# Substitutions in an antibody against a DUF6514 family protein

The target is a DUF6514 family protein from Cellulosilyticum: MTIEKVLVGKNDLPLGTVNYYMIKKLGYYGEDFYGVEVAESSSDQMTSHIEYFSENAAEANELVTALYKNSVSGVHLQEVIDELIH

The starting antibody Fv, numbered sequentially along each chain, with residues marked HC (heavy) or LC (light) to distinguish them from the target's, is: VH: EVQLVESGGGLVQPGGSLRLSCVASGLSFRISIMSWVRQAPGKGLEWVSAIKGKRGTTYYSDSVKGRFTISRDSSMNTLYLQMDSLRVEDTAVYFCARQGFGIVNGPVHLSSEFNYWGQGTLVTVSS VL: QSVVTQPPSVSAAPGQKVTISCSGGSFATDGSYFSWYQQLPGTAPKLLIYDNNQRSSGIPDRFSGSKSGTSATLDITGLQTGDEADYYCGTVDSSRNAGVFGGGTKLTVL

Co-folded model of the target and the binder:
């Protein structure tokens, strides 16, 4: 369950708007776990893709920023995370 | 603050070997694409090699392919360049750099955005 | 070998404008992205421009980049003596998965 969501960047593209959020969830003992949400909106559609990948806030912010700067689409998010992290 | 510090340069004879190291701090090595770029004395920049991802996919320029091996130790935030069968034309300052990536509807590929650089280590190949 | 071409030198007086060109090789396309680097004497290169026209953090707006077809340009306005350096363009040959730098341009401010 996402407990924090901070906008890192937004791209206005011909297909619509893509928002890149750094997100956080808490574990059972309150440990932080960070990830990214790529939220895509076009005329009548809203989609979100979520991946959690790091206990380190600075690392997560760095990767979310890179995803934003590279305009990574939501459908490719898991592949990119798998290639870089896993 | 991001720092990249190269070491291991020196004088070596043709046909010899040398191993360069680059220690990174202030960035997540795990999610970075790391590269070597060299500059021969009085010459321009030449991209040499890159390594990306946890699986360690490697890329090499044609000029070093088969002779140089890029590797990393993410637990030590250290990038390596093993240089074998060295030639006089390999004489250069070797820079460690963080290289950007791009994505176009698929795999992660290299970009030309080198946003952090070390100060370089000199390799001289001479008899 | 992937080759990108720059003029070997350019010069202008303080306060003036220079333009440095970067001609992509046969591998470059309309979709190619270019970057620009400044190298002051005795130092490592510094990123000025990425993605054709995006300034790196801390780079003043008198540095600007642009792309036309498979060629890129770096414009420097309001030249200062501290701008005297070597300038490199960079791109990627995607068919080889390889970075490519231009040969460099020496800027003299006189």
């Amino acid at each position: 369950m996402t407990i924090e969501k901070v906008l890192v960047g937004k791209n206005d593209l011909p297909l619509g708007t893509v928002n890149y959020y750094m997100i956080k969830k808490l574990g059972y003992y309150g440990e932080d776990f960070y990830g990214v949400e790529v939220a895509e909106s076009s005329s009548d559609q809203m989609t979100s893709h979520i991946e959690y990948f790091s206990e380190n806030a600075a690392e997560a912010n760095e990767l979310v920023t890179a995803l934003y700067k590279n305009s990574v689409s939501g459908v490719h998010l898991q592949e990119v995370i798998d290639e870089l992290i896993h | 603050e991001v720092q990249l510090v190269e070491s291991g340069g020196g004088l070596v004879q043709p046909g010899g070997s040398l191993r360069l190291s680059c220690v990174a701090s202030g960035l997540s090595f795990r999610i970075s694409i790391m590269s070597w770029v060299r500059q021969a004395p009085g010459k321009g920049l030449e991209w040499v090699s890159a390594i990306k991802g946890k699986r360690g996919t490697t890329y090499y320029s044609d000029s070093v392919k088969g002779r140089f091996t890029i590797s990393r130790d993410s637990s030590m935030n250290t990038l390596y360049l093993q240089m074998d069968s060295l030639r006089v034309e390999d004489t250069a300052v070797y820079f460690c750099a963080r290289q950007g990536f791009g994505i176009v509807n698929g795999p992660v590929h290299l970009s030309s955005e080198f946003n952090y650089w070390g100060q370089g280590t000199l390799v001289t190949v001479s008899s | 070998q992937s080759v990108v071409t720059q003029p070997p030198s350019v010069s202008a007086a303080p306060g003036q404008k220079v333009t440095i060109s970067c001609s992509g090789g046969s591998f470059a396309t309309d979709g190619s992205y270019f970057s620009w680097y400044q190298q002051l004497p005795g130092t490592a290169p510094k990123l000025l421009i990425y993605d054709n026209n995006q300034r790196s953090s801390g780079i003043p707006d008198r540095f600007s980049g642009s792309k036309s077809g498979t060629s890129a340009t770096l414009d420097i306005t309001g030249l200062q003596t501290g701008d005297e350096a070597d300038y490199y363009c960079g791109t990627v040959d995607s068919s080889r998965n390889a970075g490519v730098f231009g040969g460099g341009t020496k800027l003299t401010v006189l």

All structures and outcomes here are computed predictions, and none reflects a measured affinity.

## 1. HC S28→K + HC P107→R

HC S28, in CDR-H1, hydrogen-bonds to and rests against target E59, while HC P107, in CDR-H3, grazes E83. The candidate outperforms the starting design in silico, and both substitutions are kept.

HC K28 lies against A58 and E59, and HC R107 still only brushes E83. Elsewhere, HC R55 and HC G106 gain backbone hydrogen bonds to H86 and H76, respectively. Added positive charge may suit these acidic surroundings, although neither new residue forms a salt bridge.

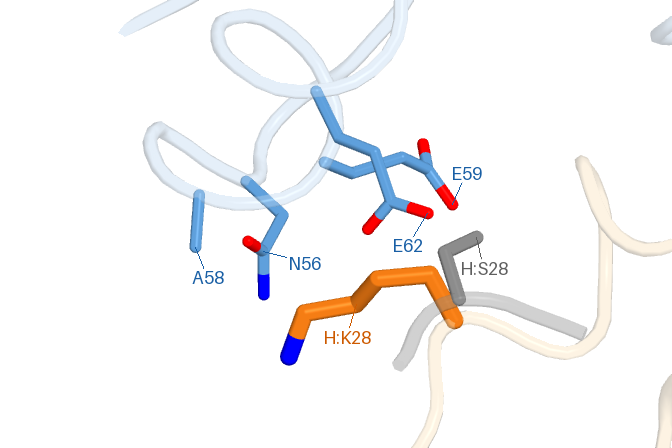
HC S28→K beside target N56, A58, E59 and E62, with the old side chain gray, the new one orange and target residues blue. Throughout, dashed lines are the polar contacts of just the one model drawn; some don't hold up in repeat predictions, and the text doesn't count them.

## 2. HC G53→L + HC R107→K

HC G53, in CDR-H2, lightly touches E83, L84 and I85, and HC R107 skims E83. The modelled interaction is essentially unchanged, so the best design so far stands.

HC L53 finds no lasting partner, and HC K107 grazes E79. HC K54 gains contact with I85, but HC R30 loses its bonds to F53 and E59, so gains and losses may cancel.

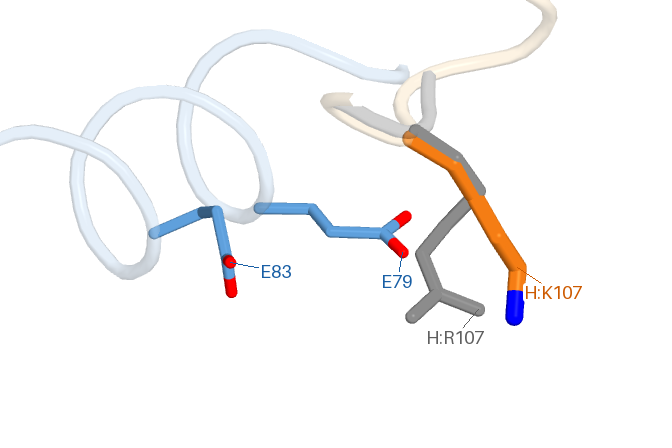
HC R107→K with target E79 and E83.

## 3. HC I31→L + HC V108→A

HC I31, in CDR-H1, nestles among E59, E62, L63 and I85. HC V108, in CDR-H3, contacts E83 and L84, with a backbone hydrogen bond to E83. By the model, this candidate is far less likely to bind than the best design so far, and it is dropped.

The antibody cannot be placed reliably, leaving no new contacts to inspect. Leucine moves a branch point and alanine removes two methyl groups, so either could spoil a close fit.

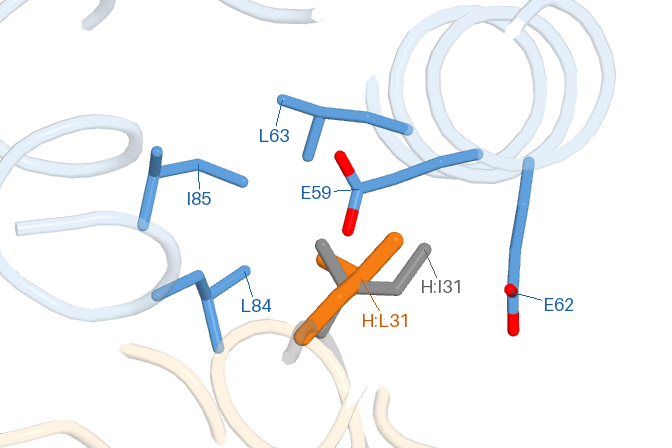
HC I31→L with target E59, E62, L63, L84 and I85.

## 4. HC K28→D + HC I31→R

HC K28 rests on A58 and E59, close to where HC I31 meets E59, E62, L63 and I85. The modelled interaction gets much weaker, and neither substitution is kept.

No dependable arrangement of the complex emerges. Aspartate might repel E59, while arginine, despite the nearby glutamates, might force a bulky charged group against nonpolar L63 and I85.

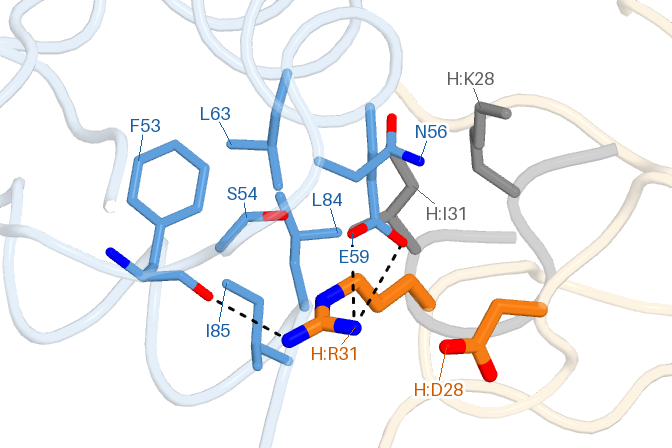
HC K28→D + HC I31→R with target residues including F53, E59, L63 and I85.

## 5. HC R55→K + HC I103→M

HC R55, in CDR-H2, forms a salt bridge with D82 and meets H86 through packing and a backbone hydrogen bond. HC I103, in CDR-H3, sits against N70, V72 and V80, its backbone bonded to N70. The pair underperforms badly in silico and is discarded.

The predicted placement is too uncertain to interpret. Lysine may not reproduce arginine's reach, or flexible methionine may fit less snugly than branched isoleucine.

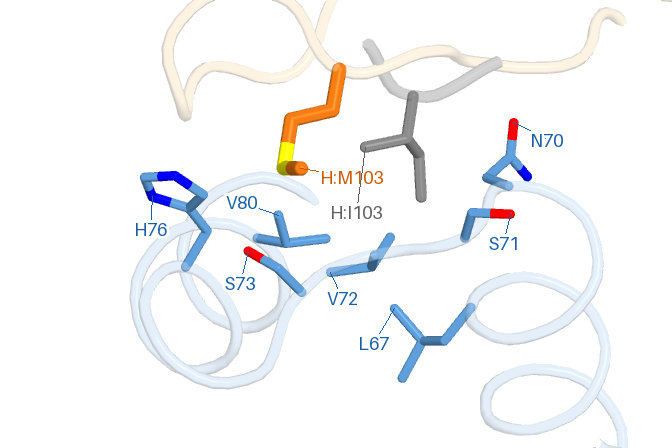
HC I103→M with target residues including L67, N70, V72 and V80.

## 6. HC I103→H + HC R107→S

HC I103 covers N70, V72 and V80, whereas HC R107 hardly reaches E83. Binding is less likely by the model, so both original residues stay.

HC H103 retains V72 and V80 but loses N70, and HC S107 remains marginal. Contacts with H86 shift from CDR-H2 toward CDR-H1. A polar ring is plausibly a poor match for two valines, though the lost positive charge could also matter.

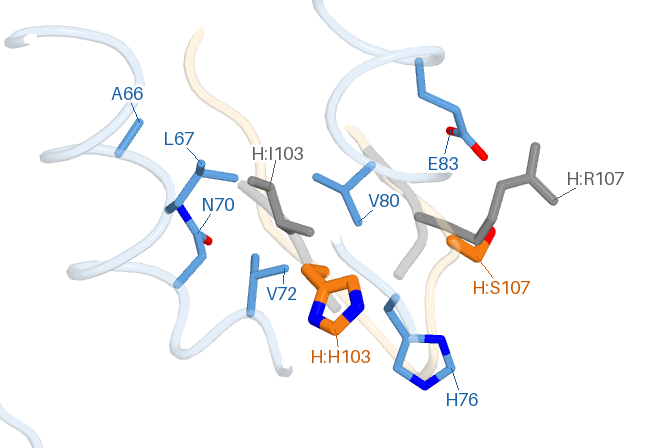
HC I103→H + HC R107→S with target residues including N70, V72, V80 and E83.

## 7. HC N105→T + HC G106→Q

In CDR-H3, HC N105 brushes H76, and the backbone of HC G106 hydrogen-bonds to it. This candidate underperforms the best design so far by a wide margin in silico and is set aside.

HC T105 has no persistent contact, but HC Q106 hydrogen-bonds to S71 and S73 and leans on V72 and H76. Meanwhile, CDR-H2 contacts rearrange, and HC K52 loses its salt bridge to E83. The extra local contacts may come at the expense of the wider fit.

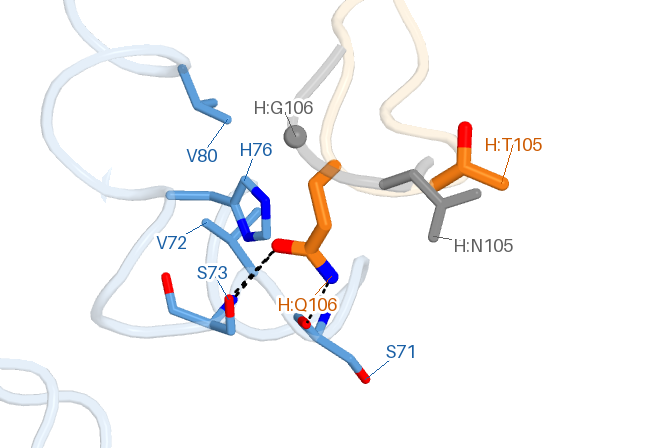
HC N105→T + HC G106→Q with target S71, V72, S73, H76 and V80.

## 8. HC G102→L + HC N105→G

Both CDR-H3 residues make only glancing contact, HC G102 with N70 and HC N105 with H76. The modelled interaction gets stronger, making this the best design so far.

HC L102 still just grazes N70, while HC G105 takes over the backbone hydrogen bond to H76 from HC G106. These small changes do not explain the gain. Relocating a glycine may let the loop bend more comfortably.

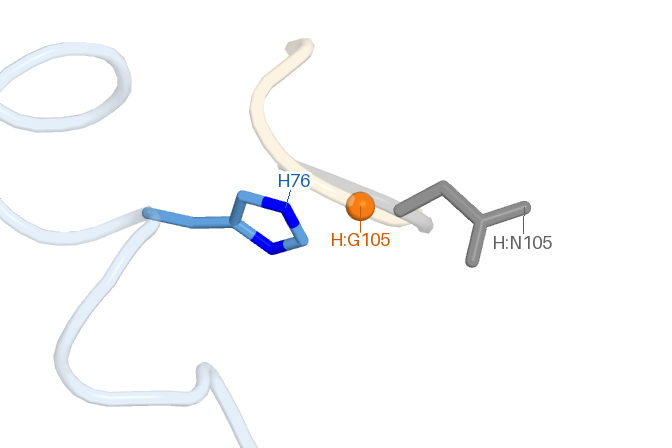
HC N105→G with target H76.

## 9. HC K28→P + HC F101→L

HC K28 now lies along A58, E59 and E62, and HC F101, in CDR-H3, presses against A66 and L84. The model rates this candidate more likely to bind, and both substitutions carry forward.

HC P28 keeps E59 and E62. HC L101 keeps A66, gives up L84 and adds a backbone hydrogen bond to N70. HC K54 gains a backbone bond to E83, although some contacts with H76 and H86 disappear. Proline may steady CDR-H1, or the smaller leucine may let CDR-H3 settle closer.

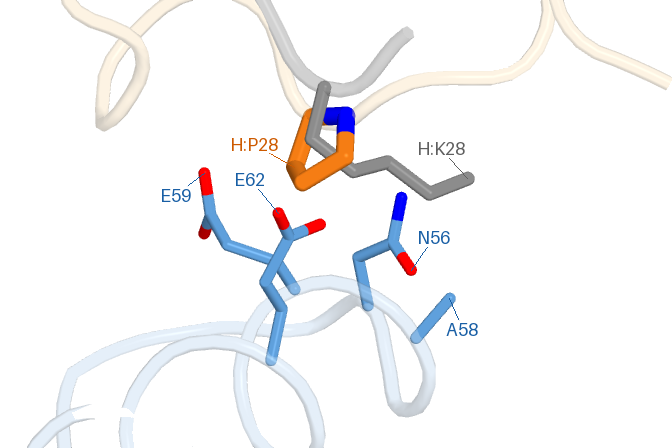
HC K28→P with target N56, A58, E59 and E62.

## 10. HC K54→H + HC L102→Q

HC K54, in CDR-H2, rests on I85 and H86 and shares a backbone hydrogen bond with E83. HC L102 skims N70. In silico, the candidate is about level with the best design so far and is not adopted.

HC H54 preserves the packing and moves its backbone bond to L84, suggesting that lysine is not essential here. HC Q102 stays peripheral, and HC L101 loses its hold on A66 and N70 without an evident net cost.

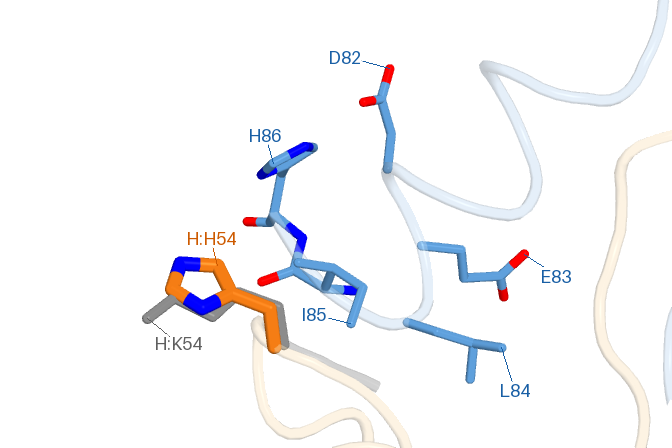
HC K54→H with target D82, E83, L84, I85 and H86.

## 11. HC I103→L + LC Y50→E

HC I103 contacts A66, N70, V72 and V80, with a backbone bond to N70. LC Y50, in the framework, just reaches K69. The pair weakens the modelled interaction and is left behind.

HC L103 keeps those contacts and adds L67, while LC E50 forms no salt bridge with K69. CDR-H1 loses contacts with F53, L63 and I85, so one of the substitutions may shift how the antibody sits.

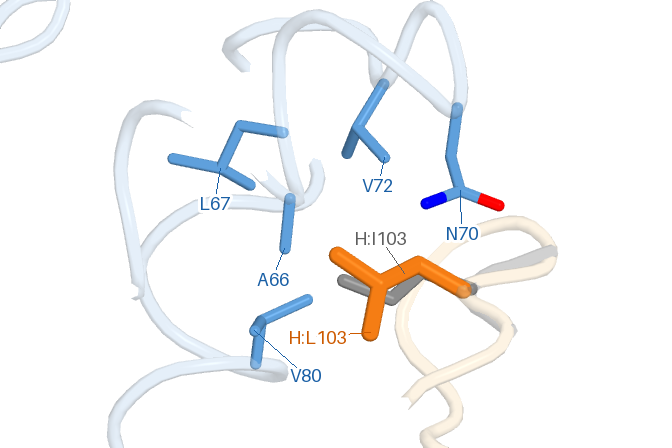
HC I103→L with target A66, L67, N70, V72 and V80.

## 12. LC R96→K + LC G99→V

Neither of these CDR-L3 residues touches the target consistently. By the model, binding is about as likely as before, and the best design so far is retained.

The replacements also stay out of contact, which probably explains the indifference. Elsewhere, LC Y50 settles against K69, while HC I31 loses L63 and HC K54 loses its bond to E83.

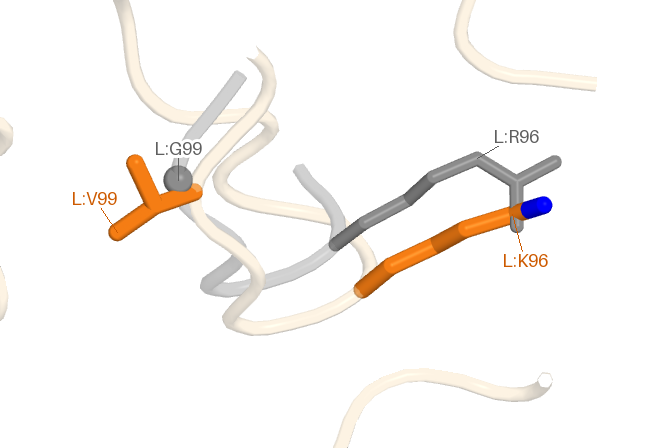
LC R96→K + LC G99→V, with no target residue near enough to draw.

## 13. HC G105→H + HC V108→H

HC G105 lightly touches H76 and E79. HC V108 fits against E83 and L84, its backbone bonded to E83. The modelled interaction becomes far weaker, and the candidate is rejected.

The model yields no trustworthy placement. Since candidates with smaller alanine and larger histidine at HC 108 both fare poorly, that site may need valine's size, although each carries a second substitution. Losing the flexibility of HC G105 could also contribute.

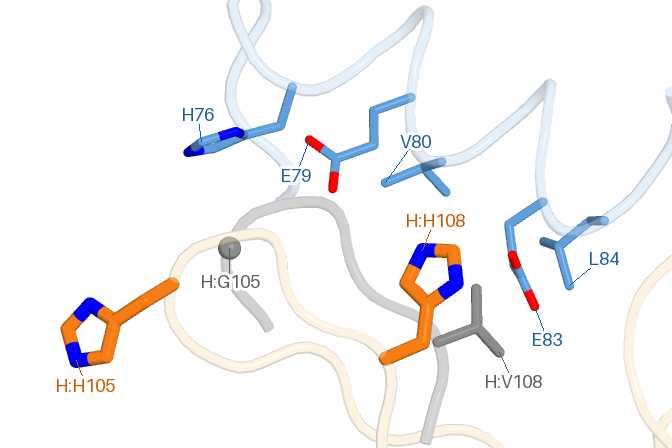
HC G105→H + HC V108→H with target H76, E79, V80, E83 and L84.

## 14. HC R30→H + HC R98→Y

HC R30, in CDR-H1, makes a salt bridge with E59, hydrogen-bonds to the F53 backbone and touches I85. HC R98, in CDR-H3, makes a salt bridge with E62. Performance in silico hardly changes, and both arginines stay.

The candidate loses both salt bridges and sits differently. HC H30 rests on A58 and E59 and joins HC I31 and HC S32 in hydrogen-bonding to E62, which HC Y98 only brushes. This new network may compensate for the lost charge pairs.

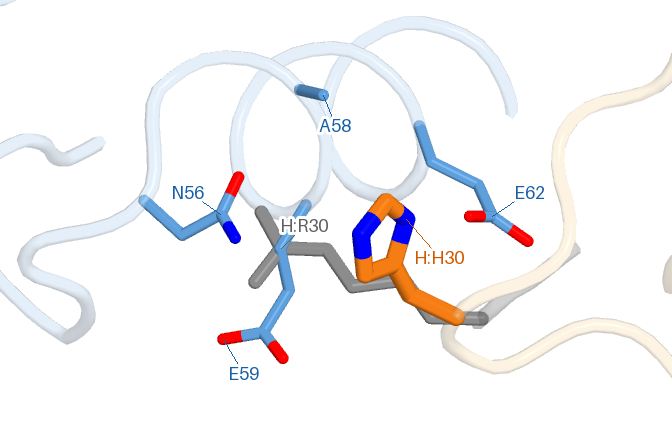
HC R30→H with target N56, A58, E59 and E62, the old binder superimposed on the new pose.

## 15. HC K54→I + HC I103→Y

HC K54 meets I85, H86 and the E83 backbone, while HC I103 occupies the patch formed by A66, N70, V72 and V80. The model finds this candidate much less likely to bind, so it goes no further.

Its contacts cannot be assigned with confidence. Tyrosine may be too large for a site where every replacement tried accompanies a setback, though isoleucine at HC 54 could also disturb CDR-H2.

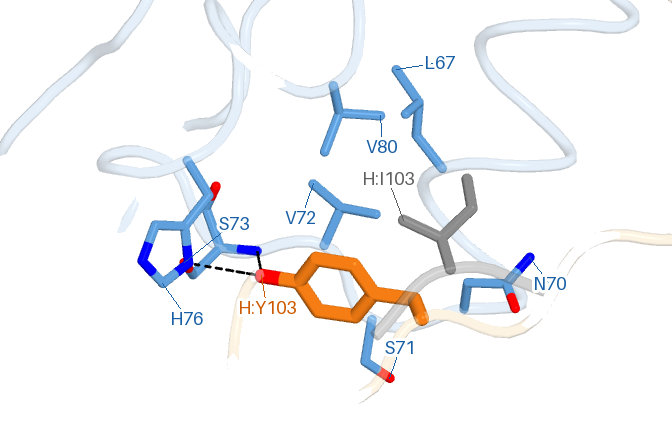
HC I103→Y with target residues including L67, N70, V72, H76 and V80.

## 16. HC G106→L + LC Y50→W

HC G106 skims H76, E79, V80 and E83, and LC Y50 grazes K69. The candidate underperforms in silico and is not retained.

HC L106 lies against H76 and E79, while LC W50 has no stable partner. HC K54 loses its bond to E83, and HC L101 loses A66 and N70. As with glutamine, a side chain at HC 106 may gain local contact while unsettling other parts of the interface.

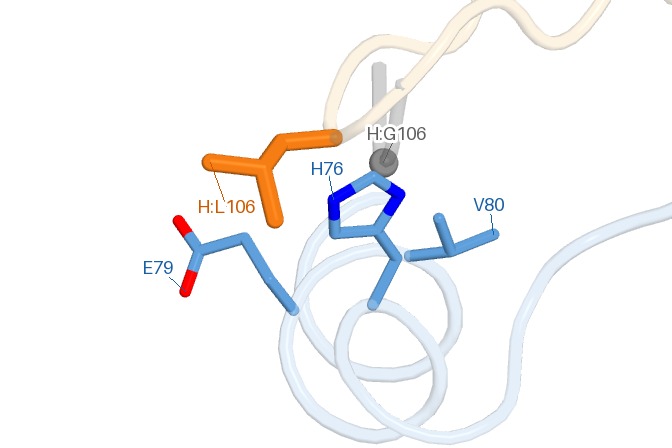
HC G106→L with target H76, E79 and V80.

## 17. HC P28→G + HC L101→D

HC P28 rests against E59 and E62. HC L101 contacts A66 and bonds through its backbone to N70. The modelled interaction weakens sharply, leaving the best design so far in place.

HC G28 trades packing for a backbone hydrogen bond to E62, and HC D101 only grazes A66, N70 and L84. Placing a charge beside nonpolar A66 and L84 is probably costly, and glycine may loosen CDR-H1.

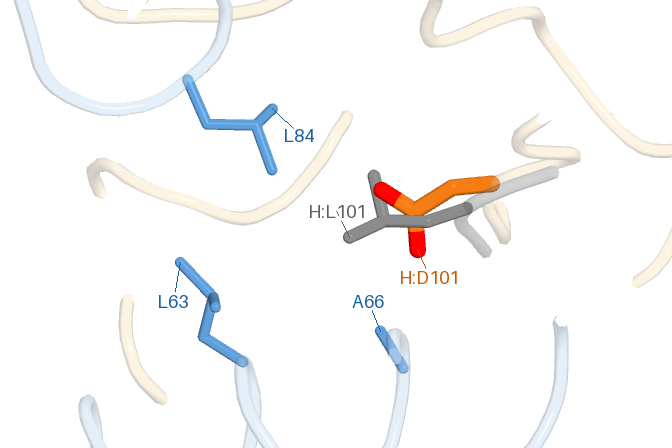
HC L101→D with target L63, A66 and L84.

## What the target wants from a binder

The overall best is candidate 9, which far outperforms the start in silico and has a confidently predicted interface. It carries HC S28→P + HC F101→L + HC G102→L + HC N105→G + HC P107→R.

Its sequence is: VH: EVQLVESGGGLVQPGGSLRLSCVASGLPFRISIMSWVRQAPGKGLEWVSAIKGKRGTTYYSDSVKGRFTISRDSSMNTLYLQMDSLRVEDTAVYFCARQGLLIVGGRVHLSSEFNYWGQGTLVTVSS VL: QSVVTQPPSVSAAPGQKVTISCSGGSFATDGSYFSWYQQLPGTAPKLLIYDNNQRSSGIPDRFSGSKSGTSATLDITGLQTGDEADYYCGTVDSSRNAGVFGGGTKLTVL

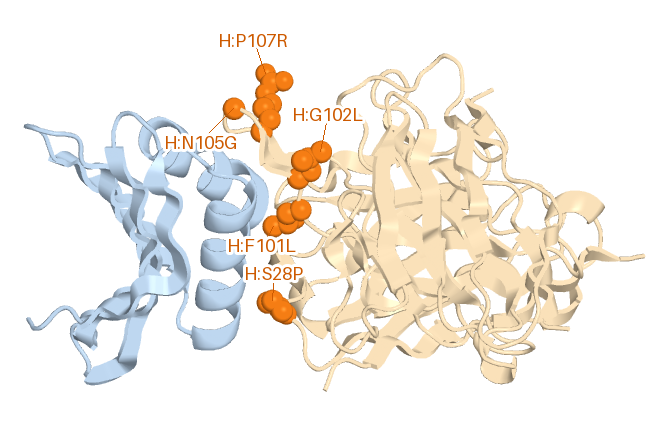
The whole final complex, with the target pale blue, the binder pale orange and side chains that differ from the start as orange spheres.

The predictions favor a heavy-chain interface built on closely fitting aliphatic side chains: HC I31 against L63 and I85, HC L101 against A66, HC I103 against V72 and V80, and HC V108 against L84. Backbone hydrogen bonds to N70 and E83 accompany this packing. Shape appears to matter as well as hydrophobicity, since even candidates that exchange isoleucine for leucine lose ground.

Around that core, the favored design pairs HC R30 with E59, HC R98 with E62 and HC K52 with E83, although hydrogen bonds may stand in for the two arginine bridges. The predictions also lean toward proline at HC 28 and glycines at HC 105 and HC 106, while the light chain makes little contact.

They argue against resizing or reshaping HC I31, HC I103 and HC V108, placing charge at HC 31 or HC 101, and adding bulk at HC 105 or HC 106. Because every candidate changes two residues, each positional preference remains an inference, best supported where different replacements point the same way.